The starting design is a 71-residue minibinder of three helices, modelled against a cyclic nucleotide-binding domain-containing protein from Chloroflexota. Its first two helices lie along a helical stretch of the target, while the third reaches across to neighbouring loops and strands.

Target sequence: MVSTELLRRYPFFSGLSRDHINTLAKISDELSLEADQYFFHEEEVLNHFYLIVEGAVGIIFKLPERDVKHSISEQFARDIKTRDLVLSTVGSGDVFGWSGLIPPYKATAGAKAITPCRVIAIGSQELVGIFEEDYQFGYLMTQKAAQVIRDRLRDLRIESLAFIAE

Starting design: SRADIERLLRNPDFRRALRRYIRQQGRLIDRLFNNGPSMSGRQIQRLARAMWRADDNFQRQYRGFLRALRQ

Computed backbone of the complex, before any changes:
Amino acid sequence: MVSTELLRRYPFFSGLSRDHINTLAKISDELSLEADQYFFHEEEVLNHFYLIVEGAVGIIFKLPERDVKHSISEQFARDIKTRDLVLSTVGSGDVFGWSGLIPPYKATAGAKAITPCRVIAIGSQELVGIFEEDYQFGYLMTQKAAQVIRDRLRDLRIESLAFIAE
Amino acid sequence: SRADIERLLRNPDFRRALRRYIRQQGRLIDRLFNNGPSMSGRQIQRLARAMWRADDNFQRQYRGFLRALRQ
């Protein structure tokens, strides 16, 4: 549980009713991770989505180390060496793990702490259950997830236009 | 990283994949914002699943392009 005052500090929660903010506060917790610790890996079913209070989080993709031969014992024990490729970095006030709100509730990329992080972890499975009885809340939170995606599309569009214009 | 994006933008296949993703996802999001007030919860879930699928498809293509770039 976190305070409603903490949630109201962040624009992500704007436009929600007092009751909706109270619900979010009850199913949220503050969480701290050390650098290099994982929030989740790609393909995982997510139980939370996250808002960053402090720190930097890398959106990651794991690659097998291409130039390293893995022994048969490593492959059998699932001890294949991998490395993280950081696709993007997000910081304070940003949301990640939005796919926890969207069927099938699976991560499309991994997330790892790049620095020590403090986050608000919000119970996405609890929220999805509530949406069946509160469709307006479900719609508003789906819009919030869509806004995160839309901001990413805008950044990608700006980068591609800058490249073409040069 | 930014450097990786810039190198990928020189690849016409990547530019086509990026344009398709931007167009597809943009249409889904526009539908959510424009038509959402009149949609049922089930319709919103179906639309949201389509948004997830579009993102997942692009992320897999992006990883493939990055893998080829860094070989």

All structures here are computed, and each effect on binding is a judgement drawn from how a prediction model rates the interface, with nothing measured.

The first candidate, Leu32Val in the binder's second helix, is predicted to be severely damaging. Leu32 rests against the target's Tyr139, Thr142 and Gln143, whereas the valine version has no reliable pose. The shorter side chain may be unable to span this patch.

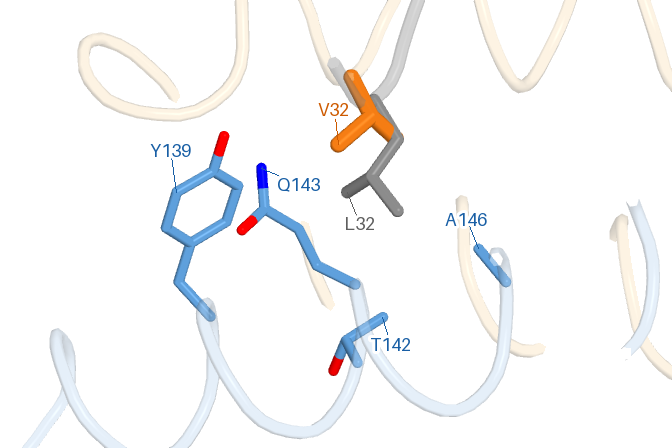
Leu32Val, overlaid on the earlier pose, near Tyr139, Thr142, Gln143 and Ala146, with the old side chain gray, the new orange and target residues blue. Here and below, any dashes link polar atoms that lie close in one sampled model; the text goes by what most predictions agree on, which may be fewer bonds.

Met51Val, in the third helix, is also predicted to be very damaging. Methionine reaches the target's Ala146, and with valine the complex cannot be placed with confidence. A short, branched residue probably cannot stand in for that long, flexible chain.

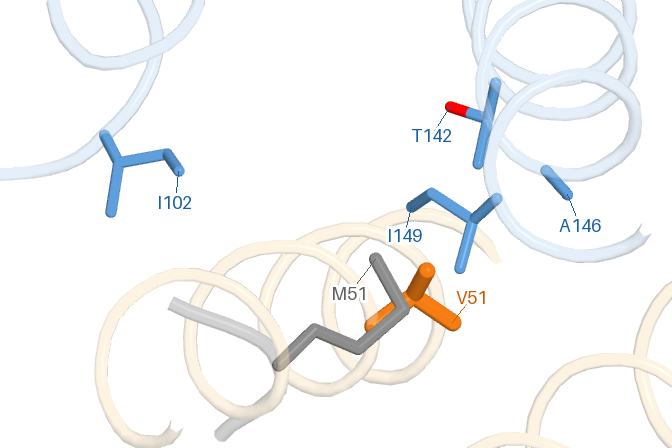
Met51Val with the target's Ile102, Thr142, Ala146 and Ile149.

Leu9Phe, in the first helix, is predicted to be strongly advantageous. Phenylalanine keeps leucine's contacts with the target's Ser160 and Phe163 and adds Glu159, so the broad ring seems to cover this surface better. The binder's Glu6 also meets Phe163, and its Arg15 hydrogen bonds to Ser160 and touches Ile164. This candidate becomes the running best.

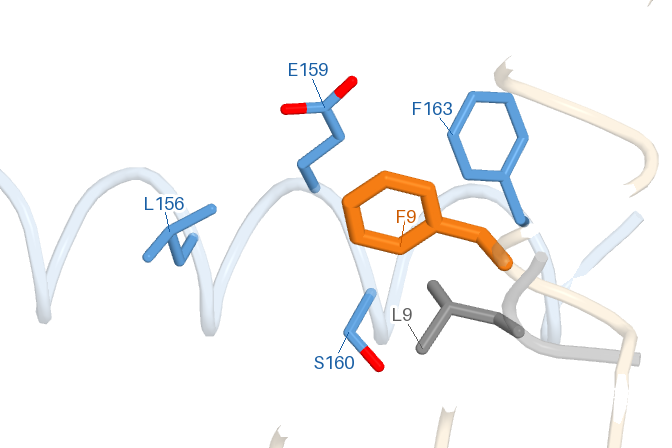
Leu9Phe beside the target's Leu156, Glu159, Ser160 and Phe163.

Pairing Tyr21Ile with Ile29Tyr in the second helix is predicted to be damaging. Position 21 still touches the target's Leu153. Tyr29 keeps Ala146 and Arg150 and hydrogen bonds to Gln147, but gives up Ile149, while the binder's Asp30 and Phe33 lose their hold on Arg150. The larger ring may disturb this region, though either replacement could be responsible.

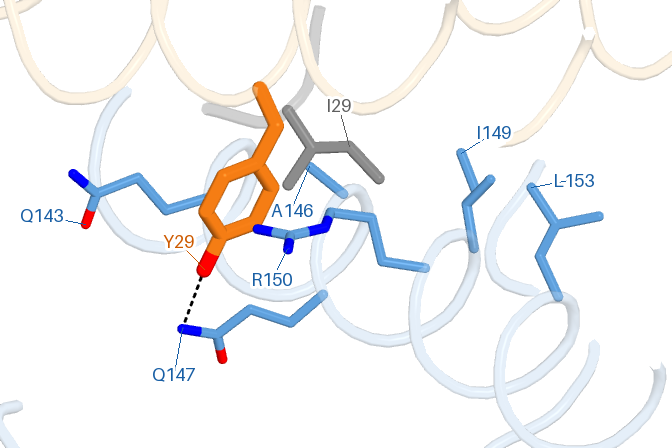
Ile29Tyr among the target's Gln143, Ala146, Gln147, Ile149, Arg150 and Leu153.

For Tyr21Arg with Ser40His, the prediction is again damaging. Arg21 retains the contact with the target's Leu153, and loop position 40 goes from grazing Tyr135 to having no stable partner. The binder's Arg15 loses its hydrogen bond to Ser160, and its Asp30 loses the salt bridge to Arg150. A charge may suit the hydrophobic Leu153 poorly, but neither replacement is tested alone.

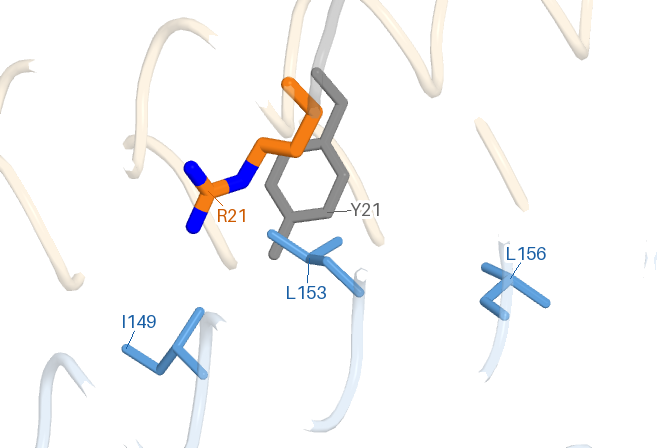
Tyr21Arg near the target's Ile149, Leu153 and Leu156.

Asp56Pro is predicted to be highly damaging. It removes an acid lying close to the target's like-charged Glu43, yet leaves no dependable pose. Proline cannot donate a backbone hydrogen bond and probably disrupts the third helix.

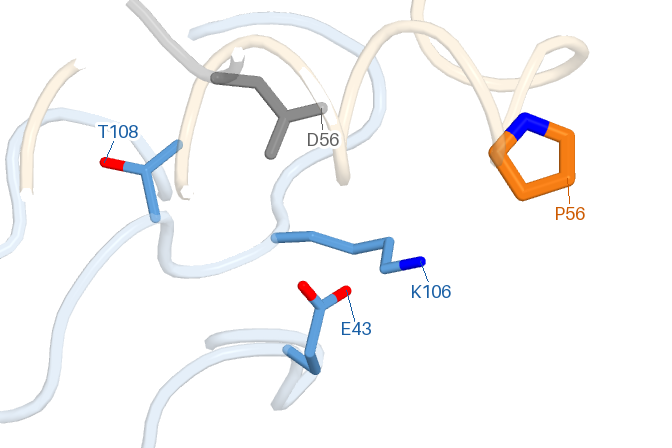
Asp56Pro, overlaid on the earlier pose, with the target's Glu43, Lys106 and Thr108.

Together, Gln45Trp and Arg70Gln in the third helix are predicted to be severely damaging. Position 45 leaves the target's Pro103 for Val128 and Phe131. Arg70 touches Leu63 and Arg66 and hydrogen bonds to the Pro64 backbone, but sits near the like-charged Arg83; glutamine touches Pro64 and hydrogen bonds to Arg83. The binder's Ile29 also loses Ala146, and its Asp55 loses Trp98. The bulky tryptophan may shift the fit, although the effects cannot be separated.

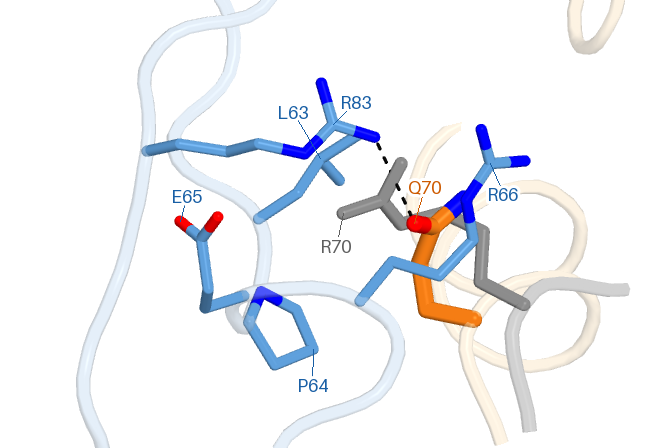
Arg70Gln with the target's Leu63, Pro64, Glu65, Arg66 and Arg83.

Gln59Asn with Arg70Glu, in the same helix, is predicted to be advantageous. Gln59 simply lies against the target's Phe61 and Thr108, whereas the shorter asparagine keeps Phe61 and hydrogen bonds to both the backbone and side chain of Thr108. Glu70 gives up arginine's contacts but turns the likely repulsion from Arg83 into a salt bridge. Either could account for the gain, and both join Phe9 in the running best.

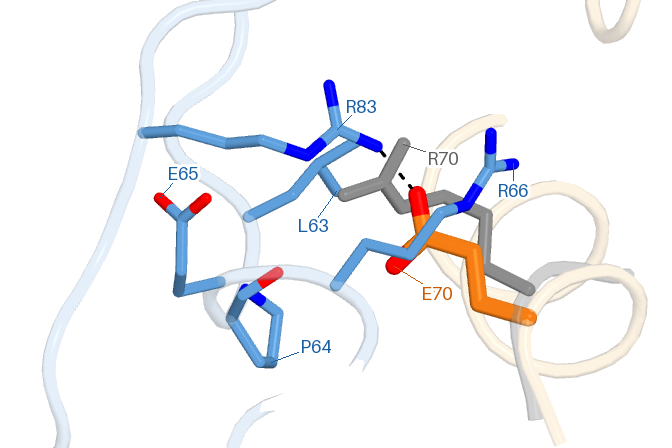
Arg70Glu alongside the target's Leu63, Pro64, Glu65, Arg66 and Arg83.

Ile29Leu is predicted to be very damaging. Leucine still meets the target's Ala146 and Arg150 but misses Ile149. The binder's Asp30 loses its salt bridge to Arg150, and its Leu32 loses Gln143 and a backbone hydrogen bond to Tyr139. Since the two residues are isomers, side-chain shape appears to matter here.

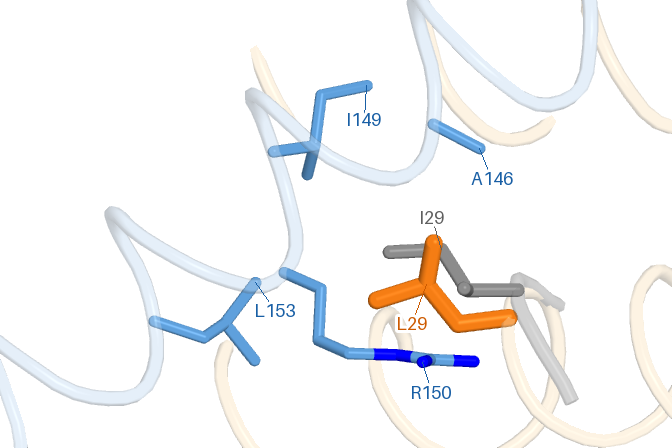
Ile29Leu against the target's Ala146, Ile149, Arg150 and Leu153.

Combining Arg19Leu with Ile29Leu is likewise predicted to be heavily damaging. Arg19, in the second helix, has no lasting target contact to lose, but no trustworthy pose emerges. Ile29Leu is costly by itself, so this says little about position 19.

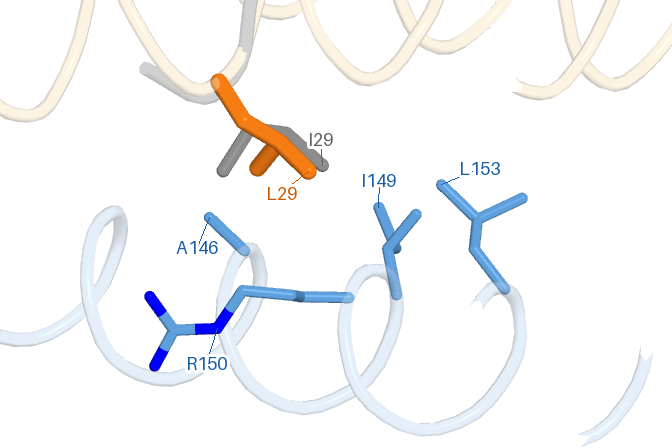
Ile29Leu in the paired candidate, with the target's Ala146, Ile149, Arg150 and Leu153.

Gln45Arg with Arg67Ile is predicted to be tolerated, with no clear change. Gln45 lies on the target's Pro103 and hydrogen bonds to Tyr105, while arginine only brushes them. Later in the third helix, Ile67 keeps arginine's contact with Pro64 and adds Leu63, a reasonable nonpolar match that brings the pair no evident gain. The running best stands.

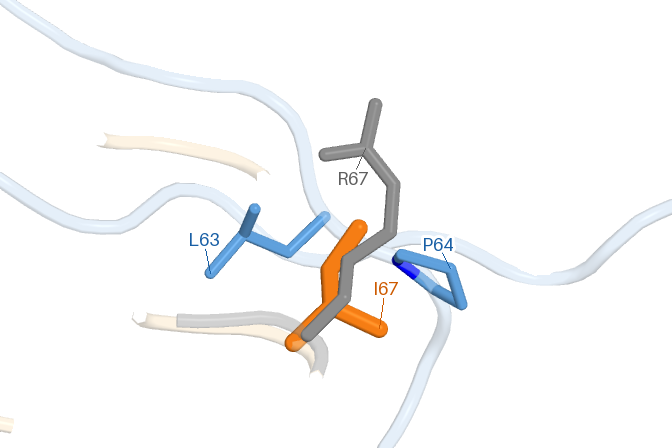
Arg67Ile next to the target's Leu63 and Pro64.

On its own, Gln45Arg is also predicted to be tolerated, leaving the running best in place. Arginine just skims the target's Pro103, and the hydrogen bond to Tyr105 is gone, which suggests that this bond contributes little.

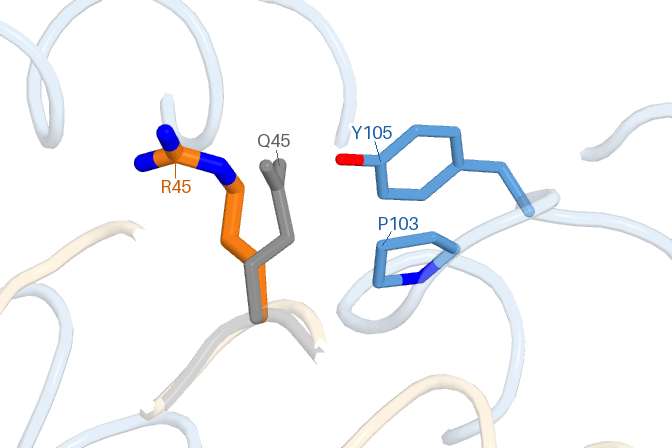
Gln45Arg near the target's Pro103 and Tyr105.

Arg2His, in the first helix, is predicted to be neutral and is not kept. Arginine forms a salt bridge with the target's Glu159, while histidine finds no consistent partner. A charge pair so near the chain end may be too mobile to add much.

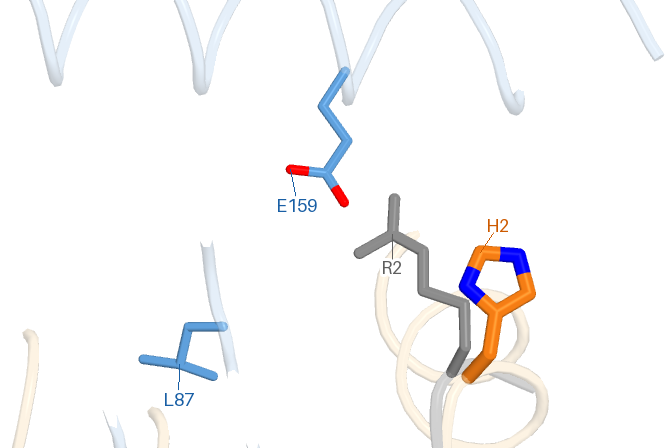
Arg2His with the target's Leu87 and Glu159.

The prediction for Ile29Trp is that it is severely damaging. Isoleucine fits against the target's Ala146, Ile149 and Arg150, but the tryptophan version has no reliable placement. Its double ring is probably too large for this closely fitted site.

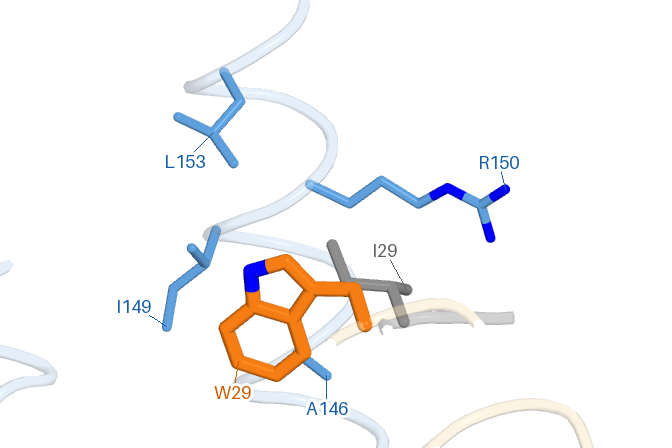
Ile29Trp among the target's Ala146, Ile149, Arg150 and Leu153.

Ser38Ala with Asp55Ala is predicted to be tolerated, with no gain over the running best. Position 38, in the second helix, makes no steady target contact in either form. In the third helix, Ala55 still touches the target's Trp98 but lacks aspartate's hydrogen bond to Thr108. That bond seems dispensable, perhaps because the binder's Asn59 also engages Thr108.

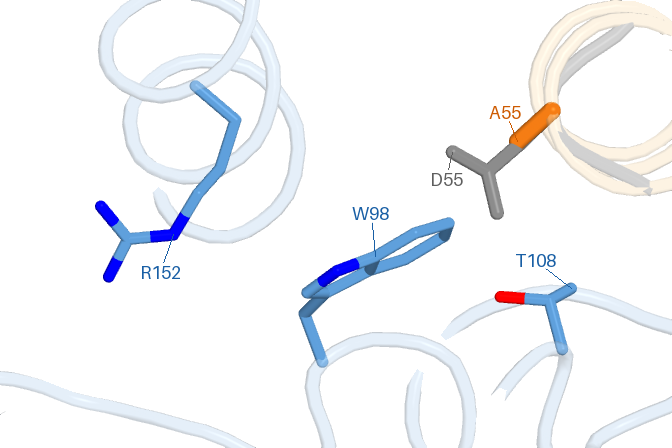
Asp55Ala beside the target's Trp98, Thr108 and Arg152.

Ser1Gly is predicted to be neutral and is not carried forward. At the binder's tip, serine only grazes the target's Arg66, Arg83 and Leu85, and glycine grazes the latter two, so there appears to be little to lose.

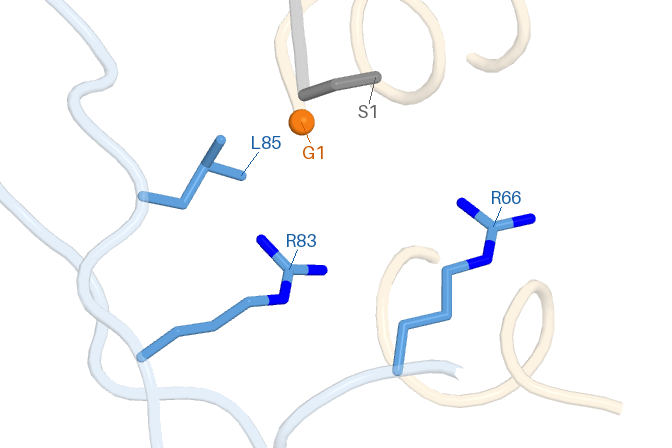
Ser1Gly near the target's Arg66, Arg83 and Leu85.

The best design overall carries Leu9Phe, Gln59Asn and Arg70Glu. Its interface is modelled with confidence, and its predicted binding is far better than that of the starting design.

Final design: SRADIERLFRNPDFRRALRRYIRQQGRLIDRLFNNGPSMSGRQIQRLARAMWRADDNFNRQYRGFLRALEQ

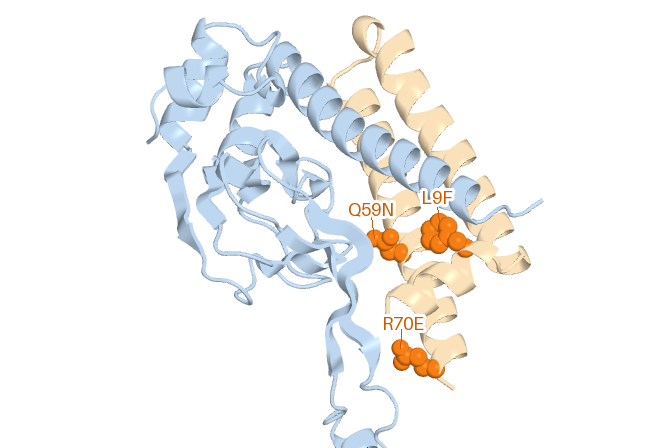
The whole final complex, with the target pale blue, the binder pale orange and side chains that differ from the start as orange spheres.

Against this target, the predictions favor closely fitted nonpolar side chains along its helix from Tyr139 to Phe163. That means an aromatic ring at binder position 9 for Phe163 and its neighbours, isoleucine at 29 for Ala146, Ile149 and Arg150, leucine at 32 for Tyr139, Thr142 and Gln143, and methionine at 51 for Ala146. Tyr21 is worth retaining beside Leu153, though it is only ever replaced as part of a pair. The binder's Trp52 covers the target loop around Ile102 and Pro104, but its importance is untested.

On the target's strands and loops, the predictions favor matched polar groups, as a pair: asparagine at binder position 59 to hydrogen bond with Thr108, and glutamate at 70 facing Arg83. Binder positions 1, 2, 38, 55 and 67 accept the replacements tried, and 45 accepts arginine. The changes predicted to be worth avoiding are valine at 32 or 51, leucine or a large ring at 29, proline at 56 within the third helix, and the combination of tryptophan at 45 with glutamine at 70.